Mutating a minibinder against ketosteroid isomerase

Target, ketosteroid isomerase from Actinomycetota: MMTALTRLRDAMNRHDIDALLECFHEDYRSEQPAHPGRGFGGRDQVRTNWSAIFSGVPDFAADLVRHCQDEGEGWSEWRWTGTRRDGSLLDMAGVIIVGVRDGRISWGRLYLEPVEAPEETIDEAVQRMTGDAPGRSAPTR

Starting binder: SNEEIVAFLEALDRLERDFDEFMEELREAAGDDEGRREALDDLERAFNRQVGRADREAIDKLMLNAM

Here is the predicted structure of the unmutated complex.
């Protein structure tokens, strides 16, 4: 069975702007609870954003890692990848929660972030965040 | 805003095209002078690095705010 989230993934992977916009209501509202100033409304901004994404990242691909959706809400985990113009890896992971009305997304709450290099361990990340300077004695692993 | 980020990306696209045209003119003017052509190659690499950095920053912001 096709859900709003599976239709969205398919449109993202086809780079099909029209199919992508059909996944959203015209009164769509976007929120980012960790960054509350980033909210916006309407489908025109979605069209503008995704047109620029497909142009700037021609190999953009979206993995809908898992999701759960009923008639009114969907909870989804995503991995978004591609190659930036400078050849570097675009790699995003996160959760998107959606409200669904009449089979279309009426609101979204985004919790996305860039994926870190796979070699950094939790100990290395904590050391970097605490500001350990080069040349200080740190435990080796 | 996302509208500002998209406008910035469009401006980078125009800048890249204008830079390519300018580099063609400079290379023609340099002729077969190897020193000048090498300097122009260095300029192109530096330009591409800076534009690539700016594009990467803008694209990442756009992705975080995509929907």
């Amino acid at each position: 069975m096709m859900t709003a989230l599976t239709r969205l993934r398919d449109a993202m992977n086809r780079h099909d702007i029209d199919a992508l916009l059909e996944c959203f209501h015209e009164d769509y509202r976007s929120e980012q609870p960790a960054h509350p100033g980033r909210g916006f409304g309407g489908r025109d901004q979605v069209r503008t954003n995704w047109s620029a994404i497909f142009s700037g990242v021609p190999d953009f691909a979206a993995d809908l890692v898992r999701h759960c959706q009923d008639e009114g809400e969907g909870w989804s985990e995503w991995r978004w990848t591609g190659t930036r113009r400078d050849g570097s890896l675009l790699d995003m992971a996160g959760v998107i929660i959606v409200g669904v009305r009449d089979g279309r997304i009426s609101w979204g709450r985004l919790y996305l972030e860039p994926v870190e290099a796979p070699e950094e361990t939790i100990d290395e990340a904590v050391q970097r965040m605490t500001g350990d300077a080069p040349g200080r004695s740190a435990p080796t692993r | 805003s996302n509208e500002e980020i998209v406008a910035f990306l469009e401006a980078l696209d125009r800048l890249e095209r204008d830079f390519d045209e300018f580099m063609e003119e400079l290379r023609e003017a340099a002729g077969d002078d190897e020193g000048r052509r090498e300097a122009l190659d260095d300029l192109e690499r530096a330009f591409n690095r800076q534009v690539g950095r700016a594009d990467r920053e803008a694209i990442d912001k756009l992705m975080l705010n995509a929907m």

All structures and binding effects here are computed predictions, so experiments might show something different.

Round 1. Problem: The starting binder is our baseline. Its Asp13, in helix 1, forms a salt bridge with target Arg85. If it acquires D13E, which way does binding move? Solution: Downward, the prediction says. The variant cannot be placed reliably on the target. Glutamate keeps the charge, so its extra length may be the difficulty.

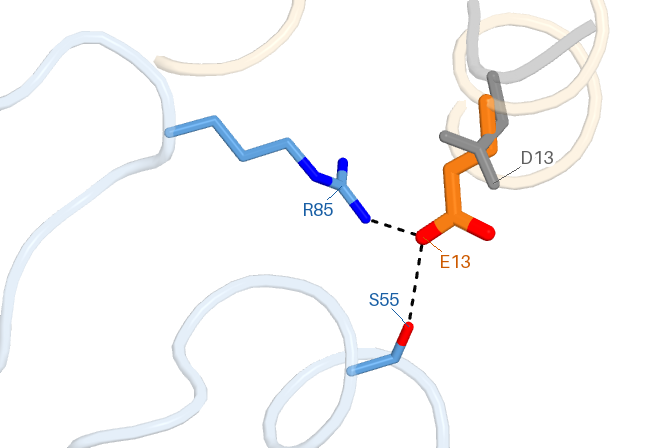
D13E near target Ser55 and Arg85, with the old side chain gray, the new one orange and target residues blue. Only one of the repeated predictions is pictured each time, with dashes for its possible hydrogen bonds; the description keeps to bonds found in a majority of the models.

Round 2. Problem: What happens to binding with E3Q, L62K, M63E and A66L? Binder Glu3 grazes target Gln45. In helix 2, Leu62 and Met63 both meet target Ile53, while Ala66 in the tail rests against target Trp50 and Trp80. Solution: Predicted binding gets much weaker. No dependable complex emerges. Putting charges against a hydrophobic surface is a plausible cause, though no mutation is tested alone.

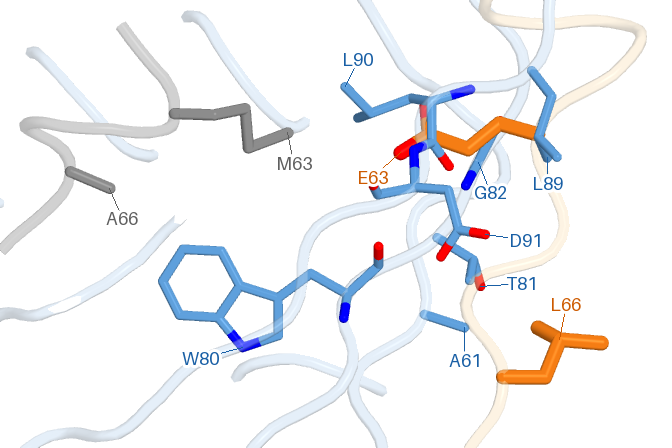
M63E and A66L, overlaid on the baseline pose, near target Trp80 and Leu90.

Round 3. Problem: Is the V6A, E25R, Q50F, D55E variant an improvement? Binder Val6 touches target Thr48 and Ala52, and Asp55 in helix 2 pairs with target Arg85. Binder Glu25 and Gln50 make no lasting contact. Solution: No, it is predicted to be a long step backward. Its placement is uncertain, but shrinking valine and lengthening aspartate could loosen both helices' contacts.

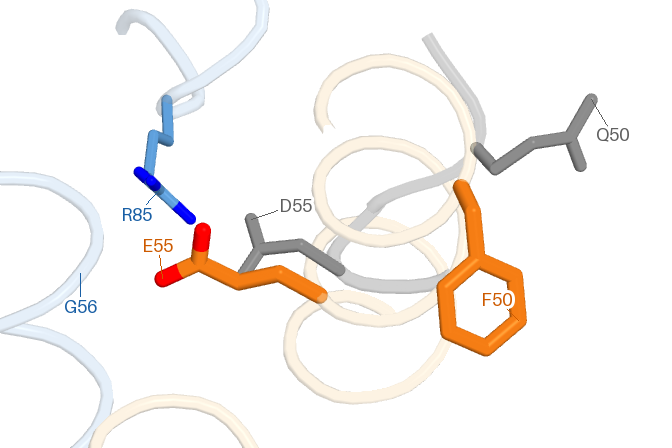
D55E and Q50F, with target Gly56 and Arg85.

Round 4. Problem: Suppose the baseline acquires E3K, L64Y and M67P. Binder Glu3 is peripheral, Leu64 touches target Met92 and Leu112, and the terminal Met67 sits among target Leu8, Phe24, Ile96 and Leu110. Where does binding go? Solution: Sharply downward, by prediction. No clear binding arrangement appears. Proline probably cannot fill methionine's pocket, and it may disrupt the tail's backbone hydrogen bonds to target Tyr28 and Ser30.

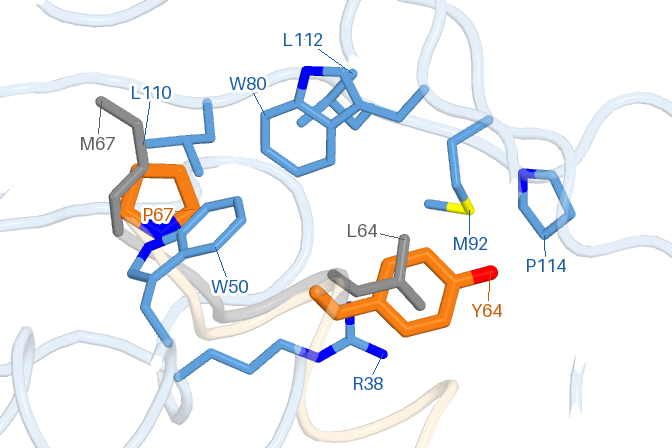
M67P and L64Y near target Trp50, Met92, Leu110 and Leu112.

Round 5. Problem: What happens if we go with N2S, D13L, A46S and N65Q? Binder Asn2 hydrogen-bonds to target Asn49, Asp13 pairs with target Arg85, Ala46 has no regular partner, and Asn65 hydrogen-bonds to target Gln32. Solution: Predicted binding improves, and this becomes the baseline. Ser2 hydrogen-bonds to target Gln45 and Asn49, while Gln65 and its neighbor Leu64 settle against target Arg38. These gains may outweigh the salt bridge that Leu13 gives up, but the credit cannot be divided.

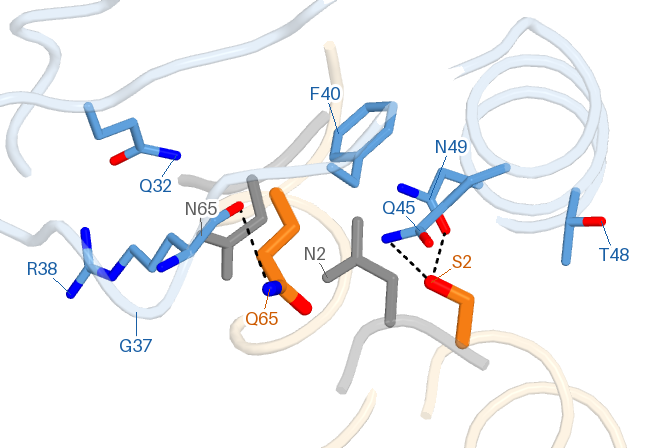
N65Q and N2S near target Gln32, Arg38, Gln45 and Asn49.

Round 6. Problem: Do R56K, Q65M and M67H improve on the baseline? Binder Arg56 forms a salt bridge with target Asp86, Gln65 lies against target Arg38, and Met67 fills the pocket. Solution: No, they bring a large predicted loss. The new contacts cannot be trusted, but polar histidine seems a poor match for a largely hydrophobic pocket.

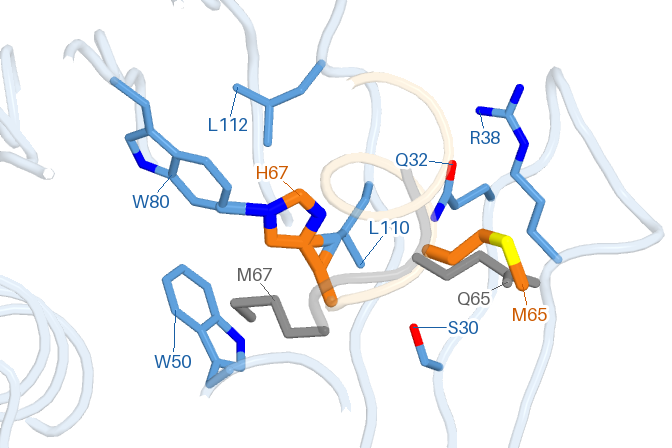
M67H and Q65M near target Ser30, Arg38, Trp50 and Trp80.

Round 7. Problem: D55W, Q65L and M67V replace the binder's partners for target Arg85, Arg38 and the pocket, respectively. Which direction would binding move? Solution: Far downward, the prediction suggests. The complex is left unresolved. Tryptophan cannot keep the salt bridge, and valine may be too short to reach where methionine does.

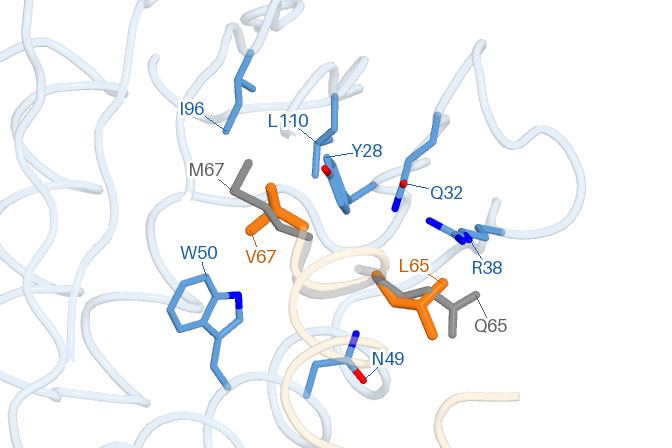
M67V and Q65L near target Tyr28, Arg38 and Ile96.

Round 8. Problem: What do E16W, E57Q and M63I do to binding? Neither binder glutamate touches the target consistently, while Met63 meets target Ile53, Phe60, Trp80 and Leu90. Solution: Binding is predicted to improve, and all three carry forward. Trp16 lies against target Arg85, Gln57 stays free, and Ile63 keeps the hydrophobic patch except for target Phe60. Aromatic rings often sit well against arginine, which may contribute here.

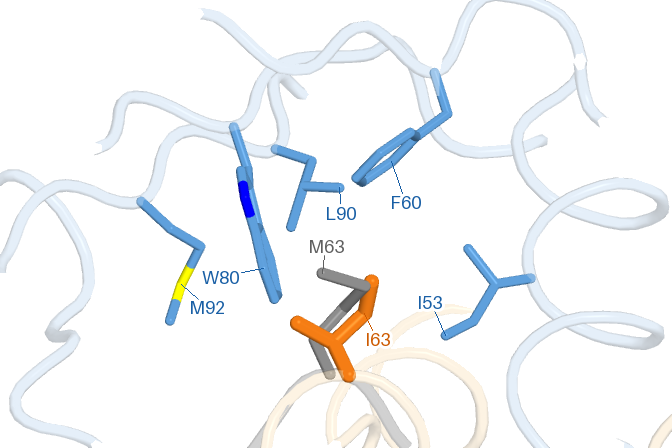
M63I near target Ile53, Phe60, Trp80 and Leu90.

Round 9. Problem: Is the L13F, L64P, A66G variant an improvement? Binder Leu13 skims target Arg85, Leu64 touches target Arg38 and bonds through its backbone to target Gln32, and Ala66 rests on target Trp50. Solution: No, predicted binding falls steeply. Phe13 reaches target Arg85, but Pro64 trades both contacts for target Leu112, and Gly66 keeps only backbone bonds. Losing the close fit near the tail probably outweighs the gain.

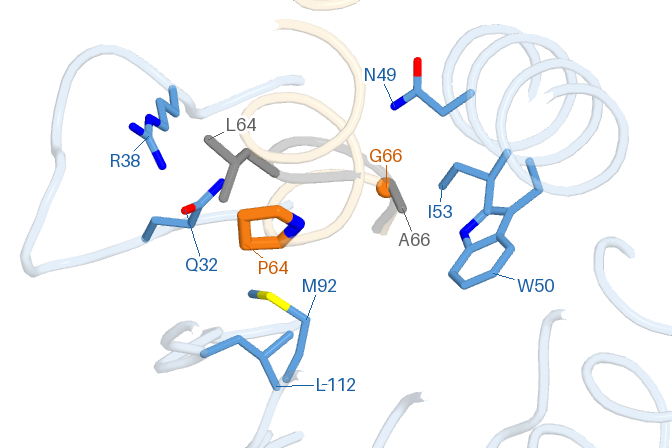
A66G and L64P near target Gln32, Arg38, Trp50 and Leu112.

Round 10. Problem: Binder Asp55 both touches target Arg85 and pairs with its charge. If the baseline acquires D55A, where does binding move? Solution: Downward, by prediction. Ala55 makes no lasting contact. The lost salt bridge is the likely reason, and new contacts elsewhere, with target Ala52, Val57 and Asp86, do not compensate.

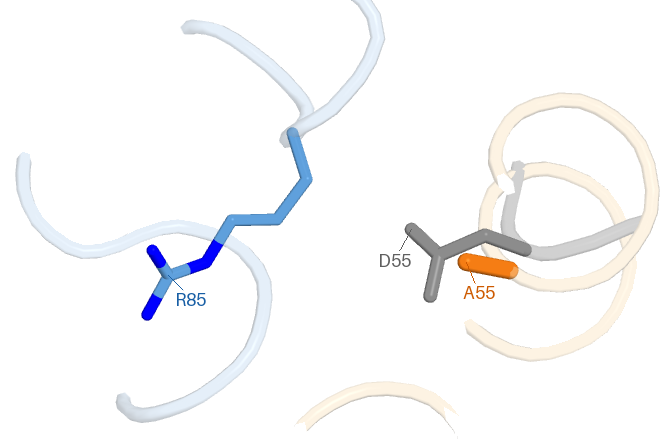
D55A beside target Arg85.

Round 11. Problem: What happens with Q50E, at a helix 2 position that has no regular target partner? Solution: Predicted binding improves, so Glu50 joins the baseline. It has no partner either, and binder Leu62 loses contact with target Ile53. The contacts do not explain this gain.

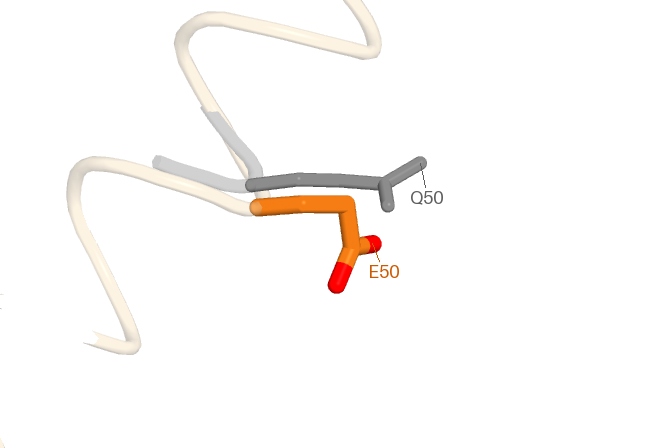
Q50E, with no target residue close enough to draw.

Round 12. Problem: Does the E3R, L62N, A66L, M67F variant beat the baseline? Binder Glu3 brushes target Thr48, Leu62 meets target Asn49, Ala66 meets target Trp50, and Met67 occupies the pocket. Solution: No, it is a large predicted setback. No convincing fit is found. Leucine and rigid phenylalanine may crowd spaces that suit alanine and flexible methionine.

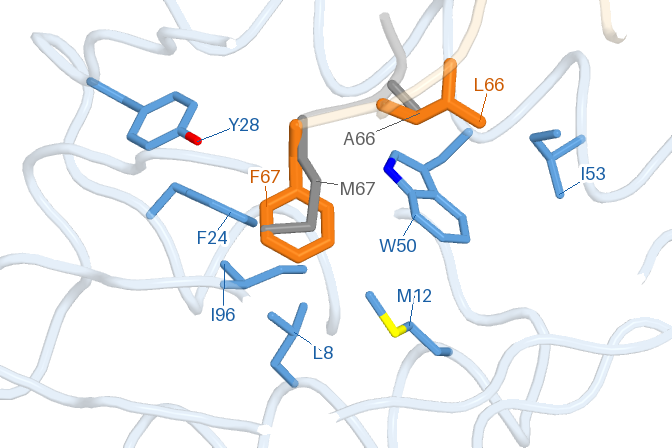
M67F and A66L near target Leu8, Phe24, Trp50 and Ile96.

Round 13. Problem: Suppose the baseline takes L13D, D55E and Q65N. Binder Leu13 and Asp55 touch target Arg85, while Gln65 lies along target Arg38 and hydrogen-bonds to its backbone. Which way does binding go? Solution: Steeply downward, by prediction. Both acids form salt bridges with target Arg85. Asn65 keeps the hydrogen bond and reaches target Gln32 and Phe40, but neither it nor Leu64 now nestles against target Arg38, and Met67 leaves target Trp80. That packing may matter more than the added charge pair.

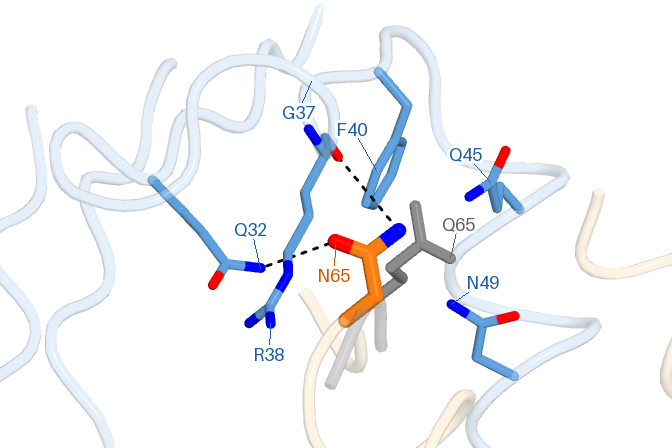
Q65N near target Gln32, Arg38 and Phe40.

Round 14. Problem: What happens with S2A, G52R, L62I and Q65R? Binder Ser2 and the Leu62 backbone hydrogen-bond to target Asn49, Gly52 grazes target Asp86, and Gln65 bonds to the backbone of target Arg38. Solution: Predicted binding gets much weaker. Arg52 meets target Asp86 and Ile62 meets target Ile53, but those hydrogen bonds disappear. Their loss, along with the like charges of binder Arg65 and target Arg38, could explain the drop.

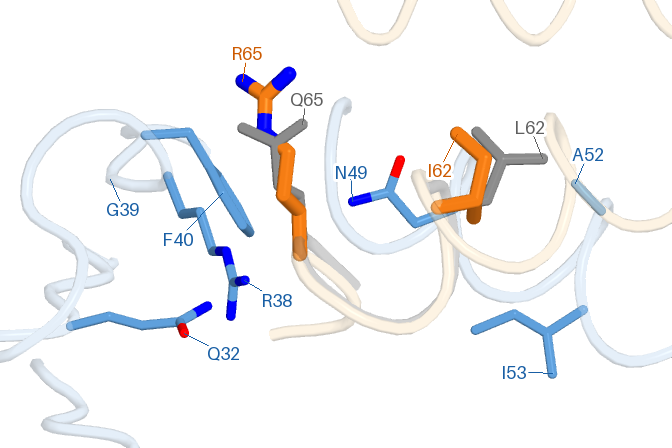
Q65R and L62I near target Arg38, Asn49 and Ile53.

Round 15. Problem: Are E3Y, R56Y and A66D an improvement? Binder Glu3 skims target Thr48, Arg56 pairs with target Asp86, and Ala66 sits against target Trp50. Solution: No, predicted binding is far poorer. The variant's position is unclear, but tyrosine cannot form the salt bridge, and burying aspartate beside tryptophan is probably costly.

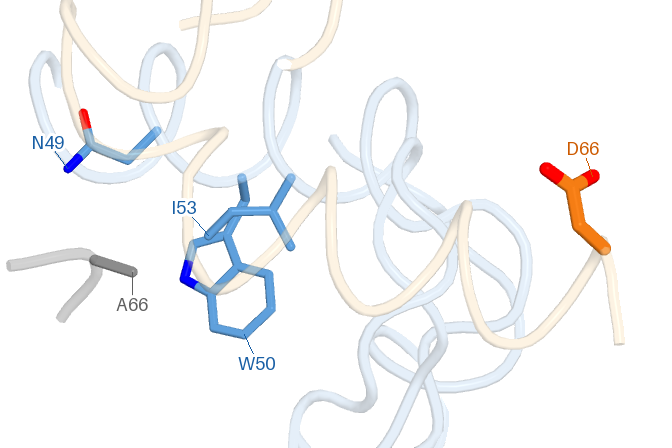
A66D, overlaid on the baseline pose, near target Asn49, Trp50 and Ile53.

Round 16. Problem: Binder Ser2 touches target Thr48 and hydrogen-bonds to target Asn49. With S2V, which direction would binding move? Solution: Far downward, according to the prediction. Val2 touches target Gln45, Thr48 and Asn49 but has no hydroxyl to bond with, and binder Gln65 loses its hold on target Arg38. This polar patch seems to need a hydrogen-bonding partner more than added bulk.

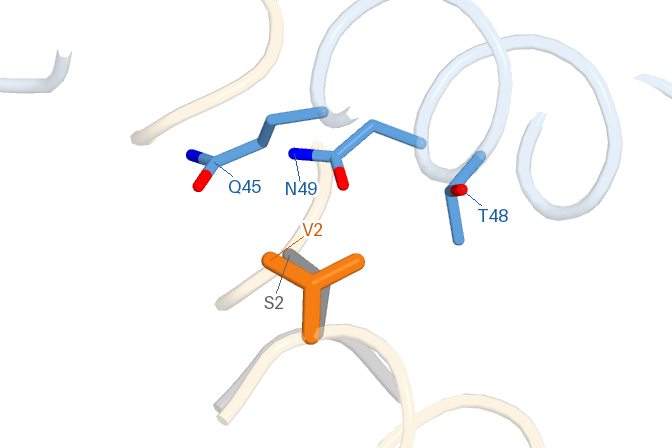
S2V near target Gln45, Thr48 and Asn49.

Round 17. Problem: What happens with L13F, R53V, D55L and Q65N? Binder Leu13 and Asp55 meet target Arg85, Arg53 brushes target Asp86, and Gln65 holds target Arg38. Solution: Predicted binding weakens greatly. There is no reliable structure to inspect, though losing the Asp55 salt bridge probably contributes, as in round 10.

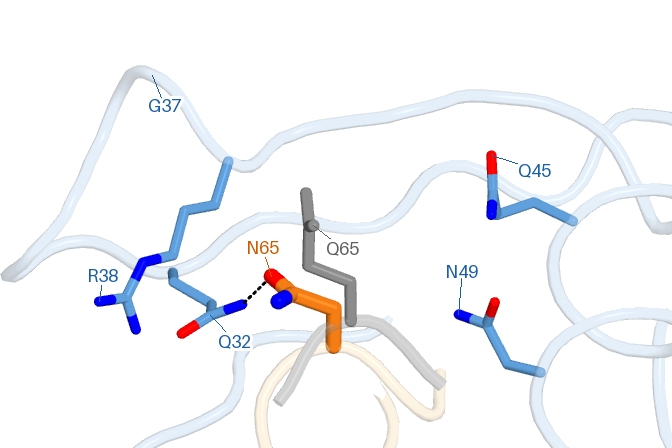
Q65N near target Gln32, Arg38, Gln45 and Asn49.

The best design by prediction comes from round 11 and stands far ahead of the start. It carries N2S, D13L, E16W, A46S, Q50E, E57Q, M63I and N65Q, and its interface is modelled with confidence.

Final binder: SSEEIVAFLEALLRLWRDFDEFMEELREAAGDDEGRREALDDLERSFNREVGRADRQAIDKLILQAM

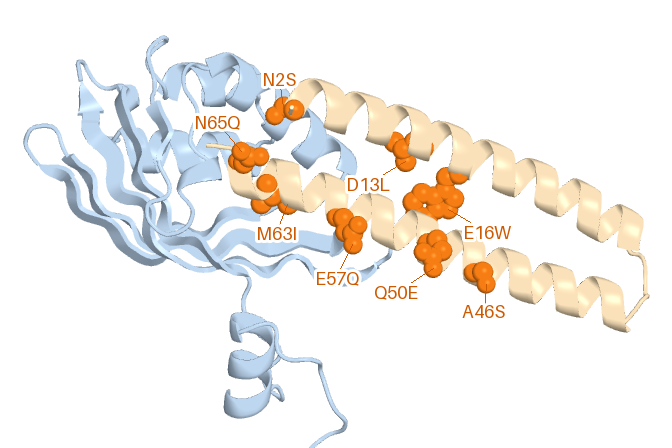
The final complex, with the target pale blue, the binder pale orange and side chains that differ from the start as orange spheres.

The predictions favor a binder whose C-terminal end fits closely into the target. That means flexible, hydrophobic Met67 among target Leu8, Phe24, Trp80 and Ile96, small Ala66 against target Trp50, and a hydrophobic residue at 63 against target Ile53, Trp80 and Leu90. Leucines at 62 and 64 add packing and backbone hydrogen bonds. The evidence for these positions comes from combined mutations, so each individual preference is an inference.

Around that core, the predictions favor hydrogen bonds from binder Ser2 to target Asn49 and from binder Gln65 to the backbone of target Arg38. Target Arg85 is best met by binder Asp55, with Leu13 and Trp16 alongside, while binder Arg56 and Asp60 pair with target Asp86 and Arg84, respectively. Glutamate at binder position 50 helps for no visible reason. The predictions argue against a nonpolar residue at 2 or removing the acid at 55 and, less directly, against charge at 62, 63 or 66, proline near the tail, extra bulk at 66, and replacing Met67.